User: The target is amidophosphoribosyltransferase from Abyssibacter.

Target sequence: MPAFDRVLAPLLYAPPVSTAIQALKFRQDISAGRRLADWLHRTLPDIGSPDLAIPVPLHAARTRERGFNQALEIARPLCRRRGWTLVPDGVRRVRSTAAQTRLDAAARRRNLRNAFALNQTVEGARVFVIDDVVTTGATTSSLAHALHQAGAADVVVIAAARTPHADSDQNANSSTTASK

Starting binder: MRRPLYLQEIERLSRDGDTATYRARFVDEDGRRYALRVPIEVEDDSPENVIDAIFRVAREELR

In silico complex, binder last:
């Protein structure tokens, strides 16, 4: 399967959006989640409606955080505004083991494909996956593959913003406009 | 000075044999929108490789 079907990250990772993301992520500021959802609601293009929306579950490496899920705190107000059916626990992340940290790159990618367990039937469904930020899309692509393997017809990933990868992003813009 | 481009959307449009075509949408600081179509070999279309290819093409096409 290719890396992903469709990913949207419509907000710029800069103040005030980056400030809200940091407040949500590091201070558990739920009102920042609502602000991000309000901005997403206003900026998302016409992507239709899903059969269900699922927040990206907590990262396995974040087991020390007691159930706070930044993606859920954006998804809840966004889905309410859009009238989308939210399934807050539709997918959970399988706990990572120490063996995953010692694997080569190919073995790590295979283990990412098996990193999710579905708590929801998705056969024939159009699923929206909601996250706070995306960088490379590796996690959301792995989740999209799991949903497709379970029979989802379409998977759209929605993040508030993309956080740039330092080496790949900063040199994109030096001269000529190719297409507008 | 360079103007940064912000990648806001990636969509897989098609697969034609060994090649997948992705559309990437960008915005600059002035709110101008840009779109690119980027062909990628399906065996190399990991998330990181797709993003790297998108920015490589953007540097060539939007310079």

All structures and outcomes here are computed predictions, with no experiment to confirm them.

How does a candidate with binder mutations Q8→L + P47→I fare?

Model: It is a better predicted binder and becomes the reference. On the first strand, L8 keeps the backbone hydrogen bond to target A9 and still rests on P10, though without glutamine's hydrogen bond there. In the helix, P47 lay against target A3, F4, G137 and A138. As the pose shifts, I47 meets F4, V7, T140 and S141, with a backbone hydrogen bond to S141. Isoleucine may fill this partly hydrophobic patch better, but neither mutation is tested alone.

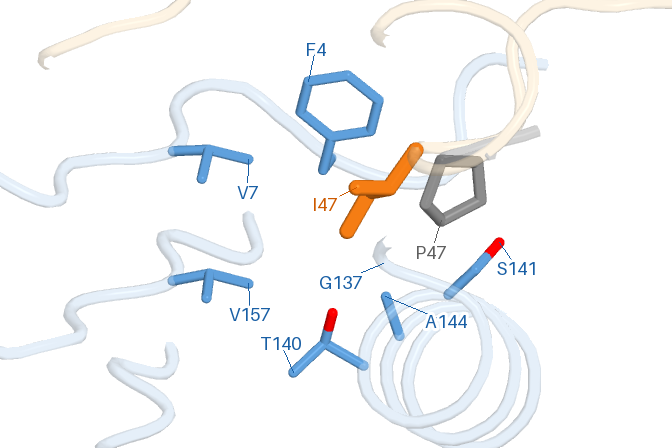
P47→I near target F4, V7, T140 and S141, with the old binder overlaid on the new pose, the old side chain gray, the new one orange and target residues blue. Only one of the repeated predictions is pictured each time, with dashes for its possible hydrogen bonds; the text counts only contacts that most of the models share.

User: What about R63→N?

Model: It is predicted to be harmless but no help, so the reference stays. The binder's terminal arginine has no stable contact, and asparagine only grazes target N171.

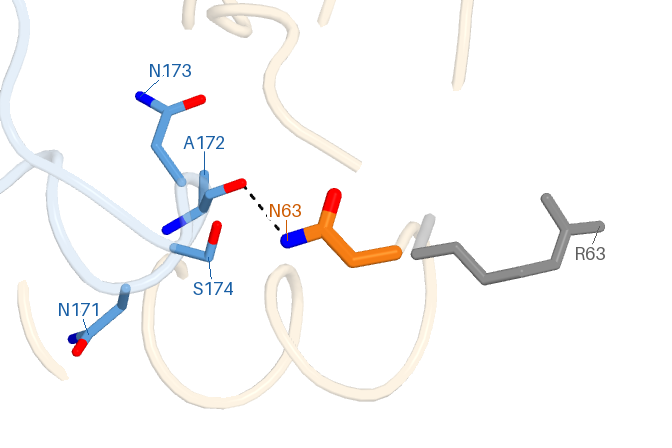
R63→N beside target N171 to S174.

User: And L7→S + R12→K, on the first strand?

Model: The calculation disfavors this pair, so it is dropped. S7 trades leucine's packing against target R162 for a hydrogen bond to the P10 backbone. K12 keeps the backbone pairing with target D5 but loses arginine's salt bridge to D5 and its contacts with P2 and F4. The pose moves, and binder E9 loses its salt bridge to target R6. Either mutation could be responsible.

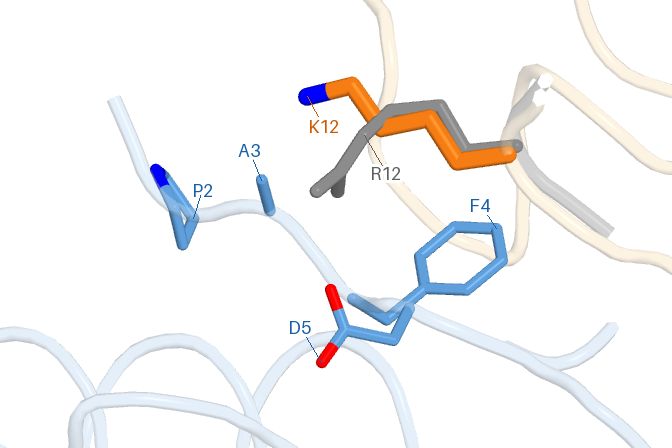
R12→K beside target P2 to D5.

User: What does Y22→F + D45→T do?

Model: It is expected to enhance affinity and becomes the reference. On the second strand, Y22 touched target F4, whereas F22 reaches both F4 and P2 in a shifted pose. Loop residue 45 stays against P2, and binder R15 gains target M1. Shedding a hydroxyl and a charge plausibly suits this nonpolar stretch, though their effects cannot be separated.

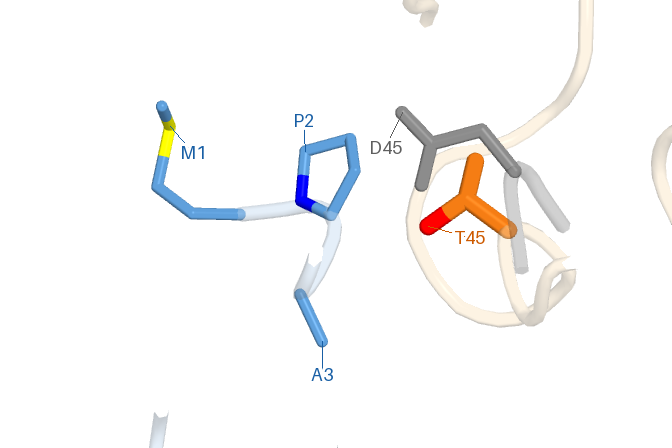
D45→T beside target M1, P2 and A3.

User: How about E9→M?

Model: Predicted affinity holds level, and the reference stands. Methionine keeps glutamate's packing against target L8 but loses the salt bridge to R6, suggesting that this bridge is dispensable.

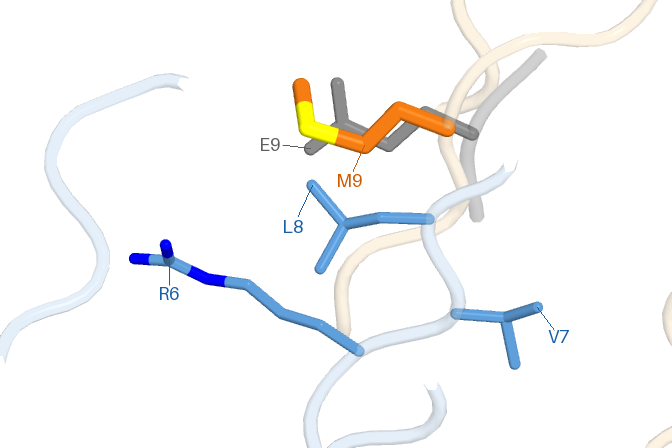
E9→M beside target R6, V7 and L8.

User: And reversing a helix charge with E61→R?

Model: The calculation is indifferent, so E61 stays. The pose shifts, but neither side chain holds a contact with the target.

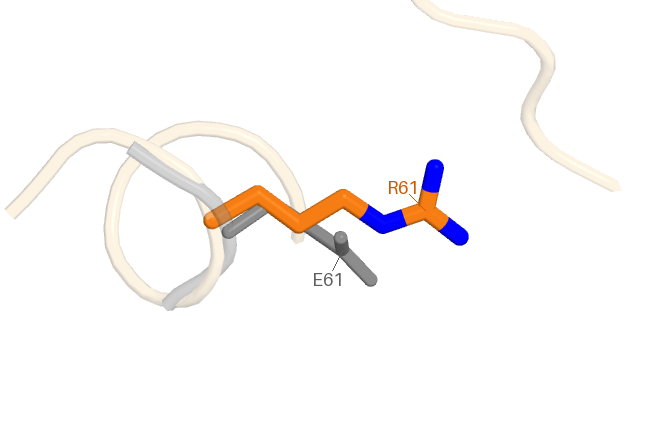
E61→R, with no target residue close enough to draw.

User: What about E61→D + L62→Y?

Model: This candidate is predicted to bind about as well as the reference and is not kept. Position 61 remains out of contact, while tyrosine gives up the packing of binder L62 against target T177.

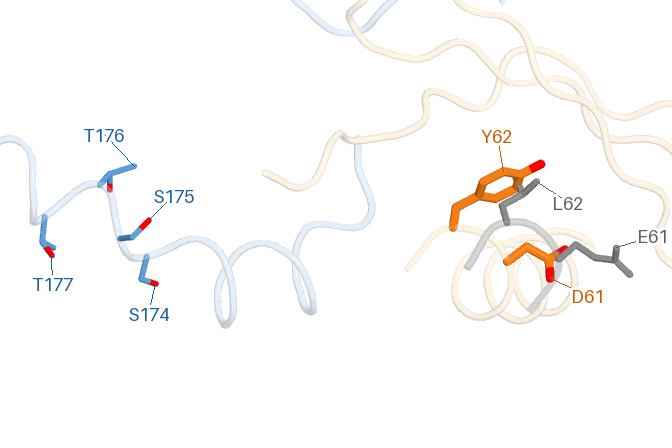
E61→D + L62→Y near target S174 to T177.

User: And A35→S + L62→S?

Model: The pair is predicted to be harmless, without displacing the reference. The serines lose a glancing contact from the third strand to target S179 and the packing against T177. The target's C-terminal tail seems to offer these positions little.

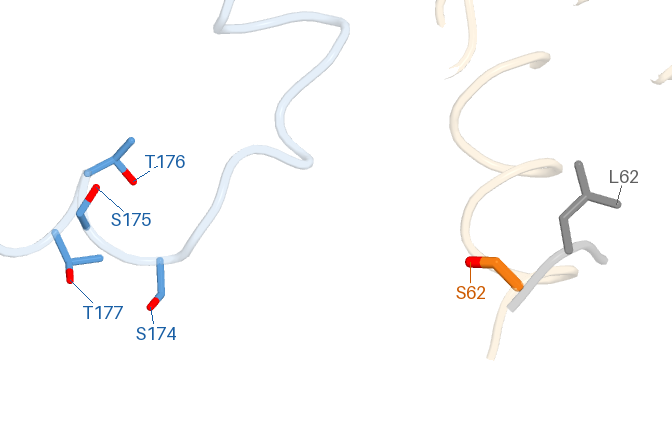
L62→S near target S174 to T177.

User: Does R2→Q matter?

Model: The prediction hardly moves, so R2 stays. Neither residue at this end of the binder engages the target steadily.

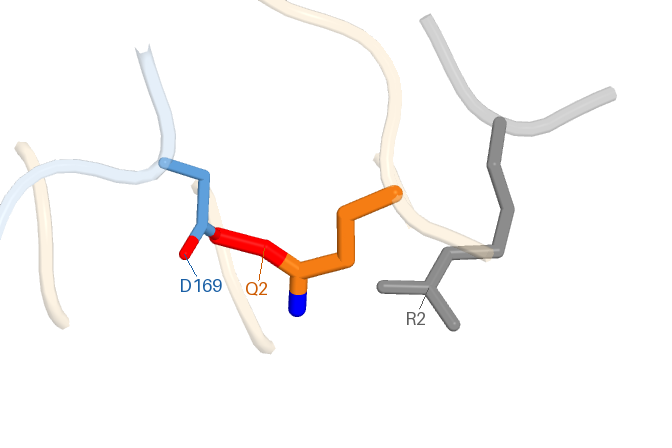
R2→Q near target D169, with the old binder overlaid on the new pose.

User: How does I51→L + R63→N do?

Model: It is a poorer predicted binder and is set aside. In the helix, I51 lightly touches target V134, T135, T136, G137 and R162, while L51 settles against R162 alone as the pose shifts. N63 makes no lasting contact and was neutral earlier, which points toward the leucine.

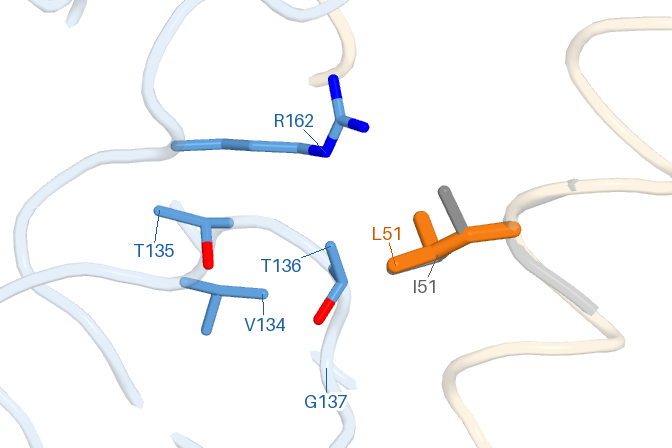
I51→L beside target V134 to G137 and R162.

User: What happens with T45→A?

Model: The calculation strongly favors it, making this the reference. Alanine touches target P2 just as threonine did, but the pose adjusts: binder V42 now also meets P2, and binder E48 gains a backbone hydrogen bond to target S141. The smaller side chain probably lets the loop and helix seat more snugly.

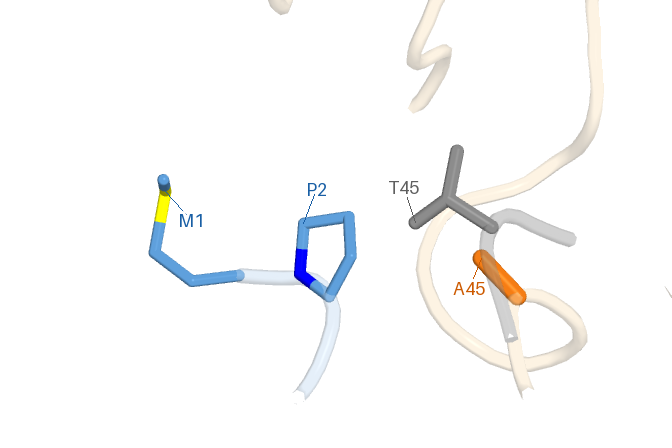
T45→A beside target M1 and P2.

User: And F22→N?

Model: It is expected to reduce affinity sharply and is rejected. F22 lies against target P2 and F4, whereas with asparagine the binder cannot be placed reliably. A small polar side chain presumably cannot replace the ring's hydrophobic packing, which may also support the binder's fold.

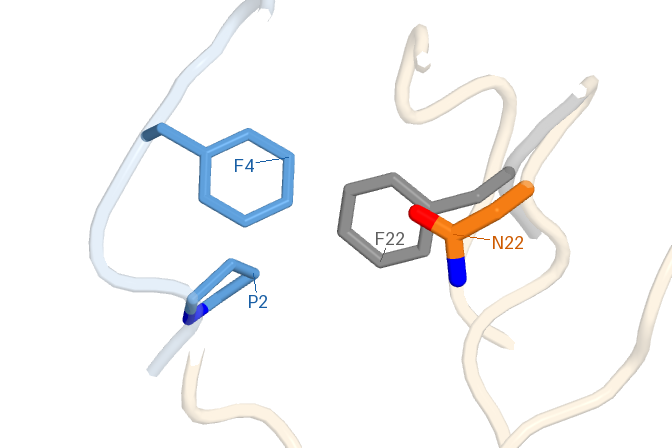
F22→N beside target P2 and F4.

User: What about L5→F + A45→T?

Model: This pair is predicted to be harmful, so the reference stands. Binder position 5 has no steady contact either way. T45 still touches target P2, but binder V42 loses P2, and binder E48 loses target T136 and its bond to S141. That largely undoes alanine's gains, making threonine the likelier cause.

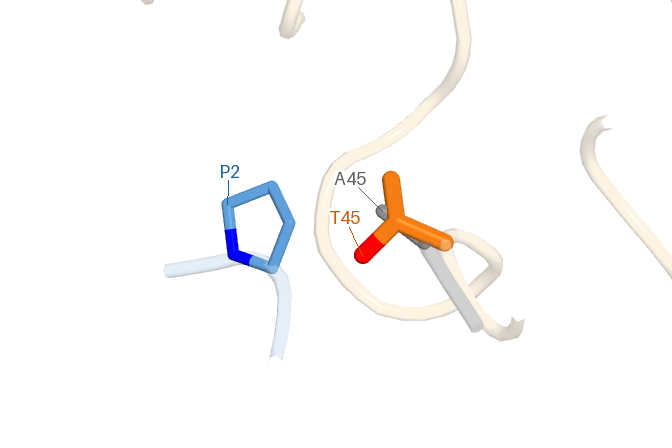
A45→T beside target P2.

User: And A45→Y?

Model: It is a much poorer predicted binder, and A45 stays. Tyrosine reaches target M1 as well as P2, yet binder I10, V42 and F55 lose their packing against target F4, M1 and R162, respectively. Its bulk seems to gain a local contact at the expense of the wider fit.

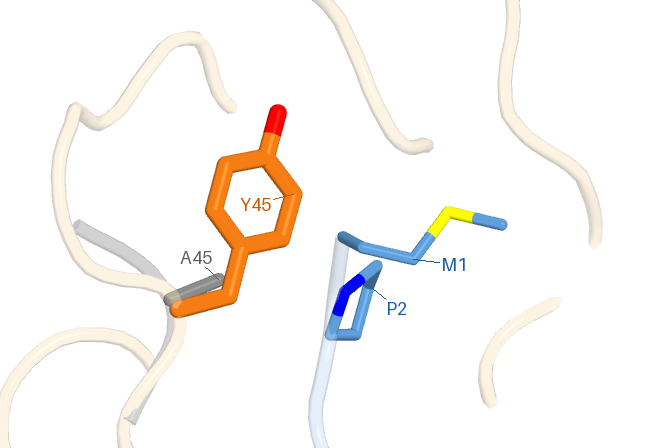
A45→Y beside target M1 and P2.

User: How does R15→Q + I51→L fare?

Model: The calculation disfavors it, and neither mutation is kept. Binder R15 rests against target M1, while glutamine only brushes M1 and P2. L51 again exchanges light contacts with target V134 to G137 for packing on R162. Either change might contribute.

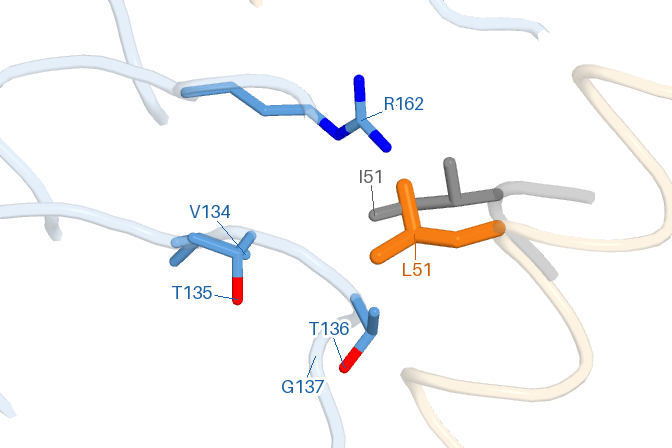
I51→L beside target V134 to G137 and R162.

User: And I51→L alone?

Model: It is expected to reduce affinity, so I51 stays. Leucine grazes the same target residues as isoleucine here, so its own contacts do not explain the result. However, the pose shifts and binder E48 loses target T136, hinting that isoleucine's shape positions the helix better.

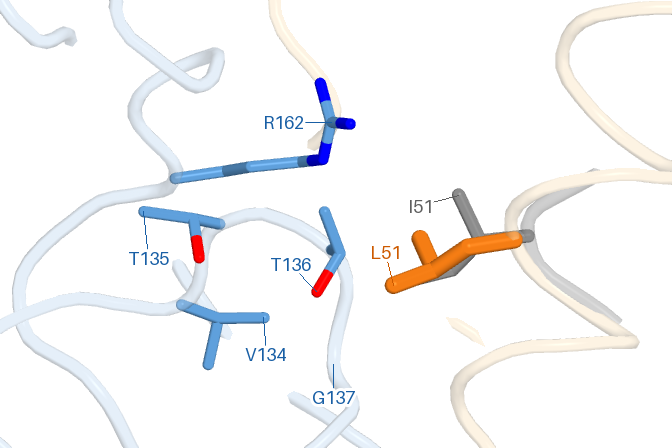
I51→L alone, beside target V134 to G137 and R162.

User: What about T19→I?

Model: It is predicted to be neutral and is not adopted. This second-strand position has no stable target contact with either side chain.

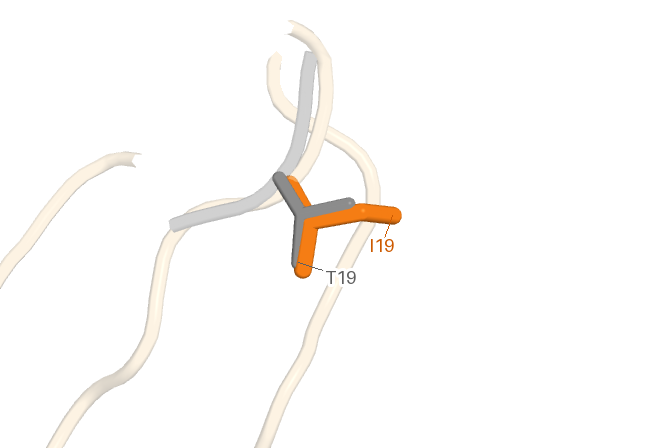
T19→I, with no target residue close enough to draw.

User: Which design is best overall, and what does this target want?

Model: The best carries Q8→L + Y22→F + D45→A + P47→I. It is a far better predicted binder than the start, with a confidently modelled interface.

Final binder: MRRPLYLLEIERLSRDGDTATFRARFVDEDGRRYALRVPIEVEDASIENVIDAIFRVAREELR

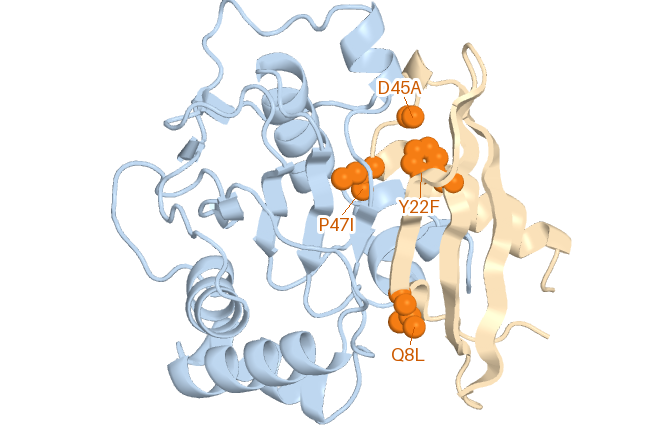
The whole final complex, with the target pale blue, the binder pale orange and side chains that differ from the start as orange spheres.

The predictions favor a strand that pairs with the target's backbone, binder L8, I10 and R12 bonding to target A9, V7 and D5. They also favor hydrophobic cover for target P2, F4 and V7, supplied by binder I10, F22, V42, I47 and V50. An aromatic ring suits position 22, a very small side chain suits 45, and isoleucine is preferred to leucine at 51. Support for L8 and I47, and for retaining L7 and R12, comes only from paired mutations.

In the final model, binder E41, E43 and D44 form salt bridges with target R109, and binder E48 with target R113. Acidic residues look appropriate there, although no candidate varies them.

Binder positions 2, 9, 19, 35 and 61 to 63 tolerate the changes tried without predicted gain. Above all, the predictions argue against a small polar residue at 22 and bulk at 45.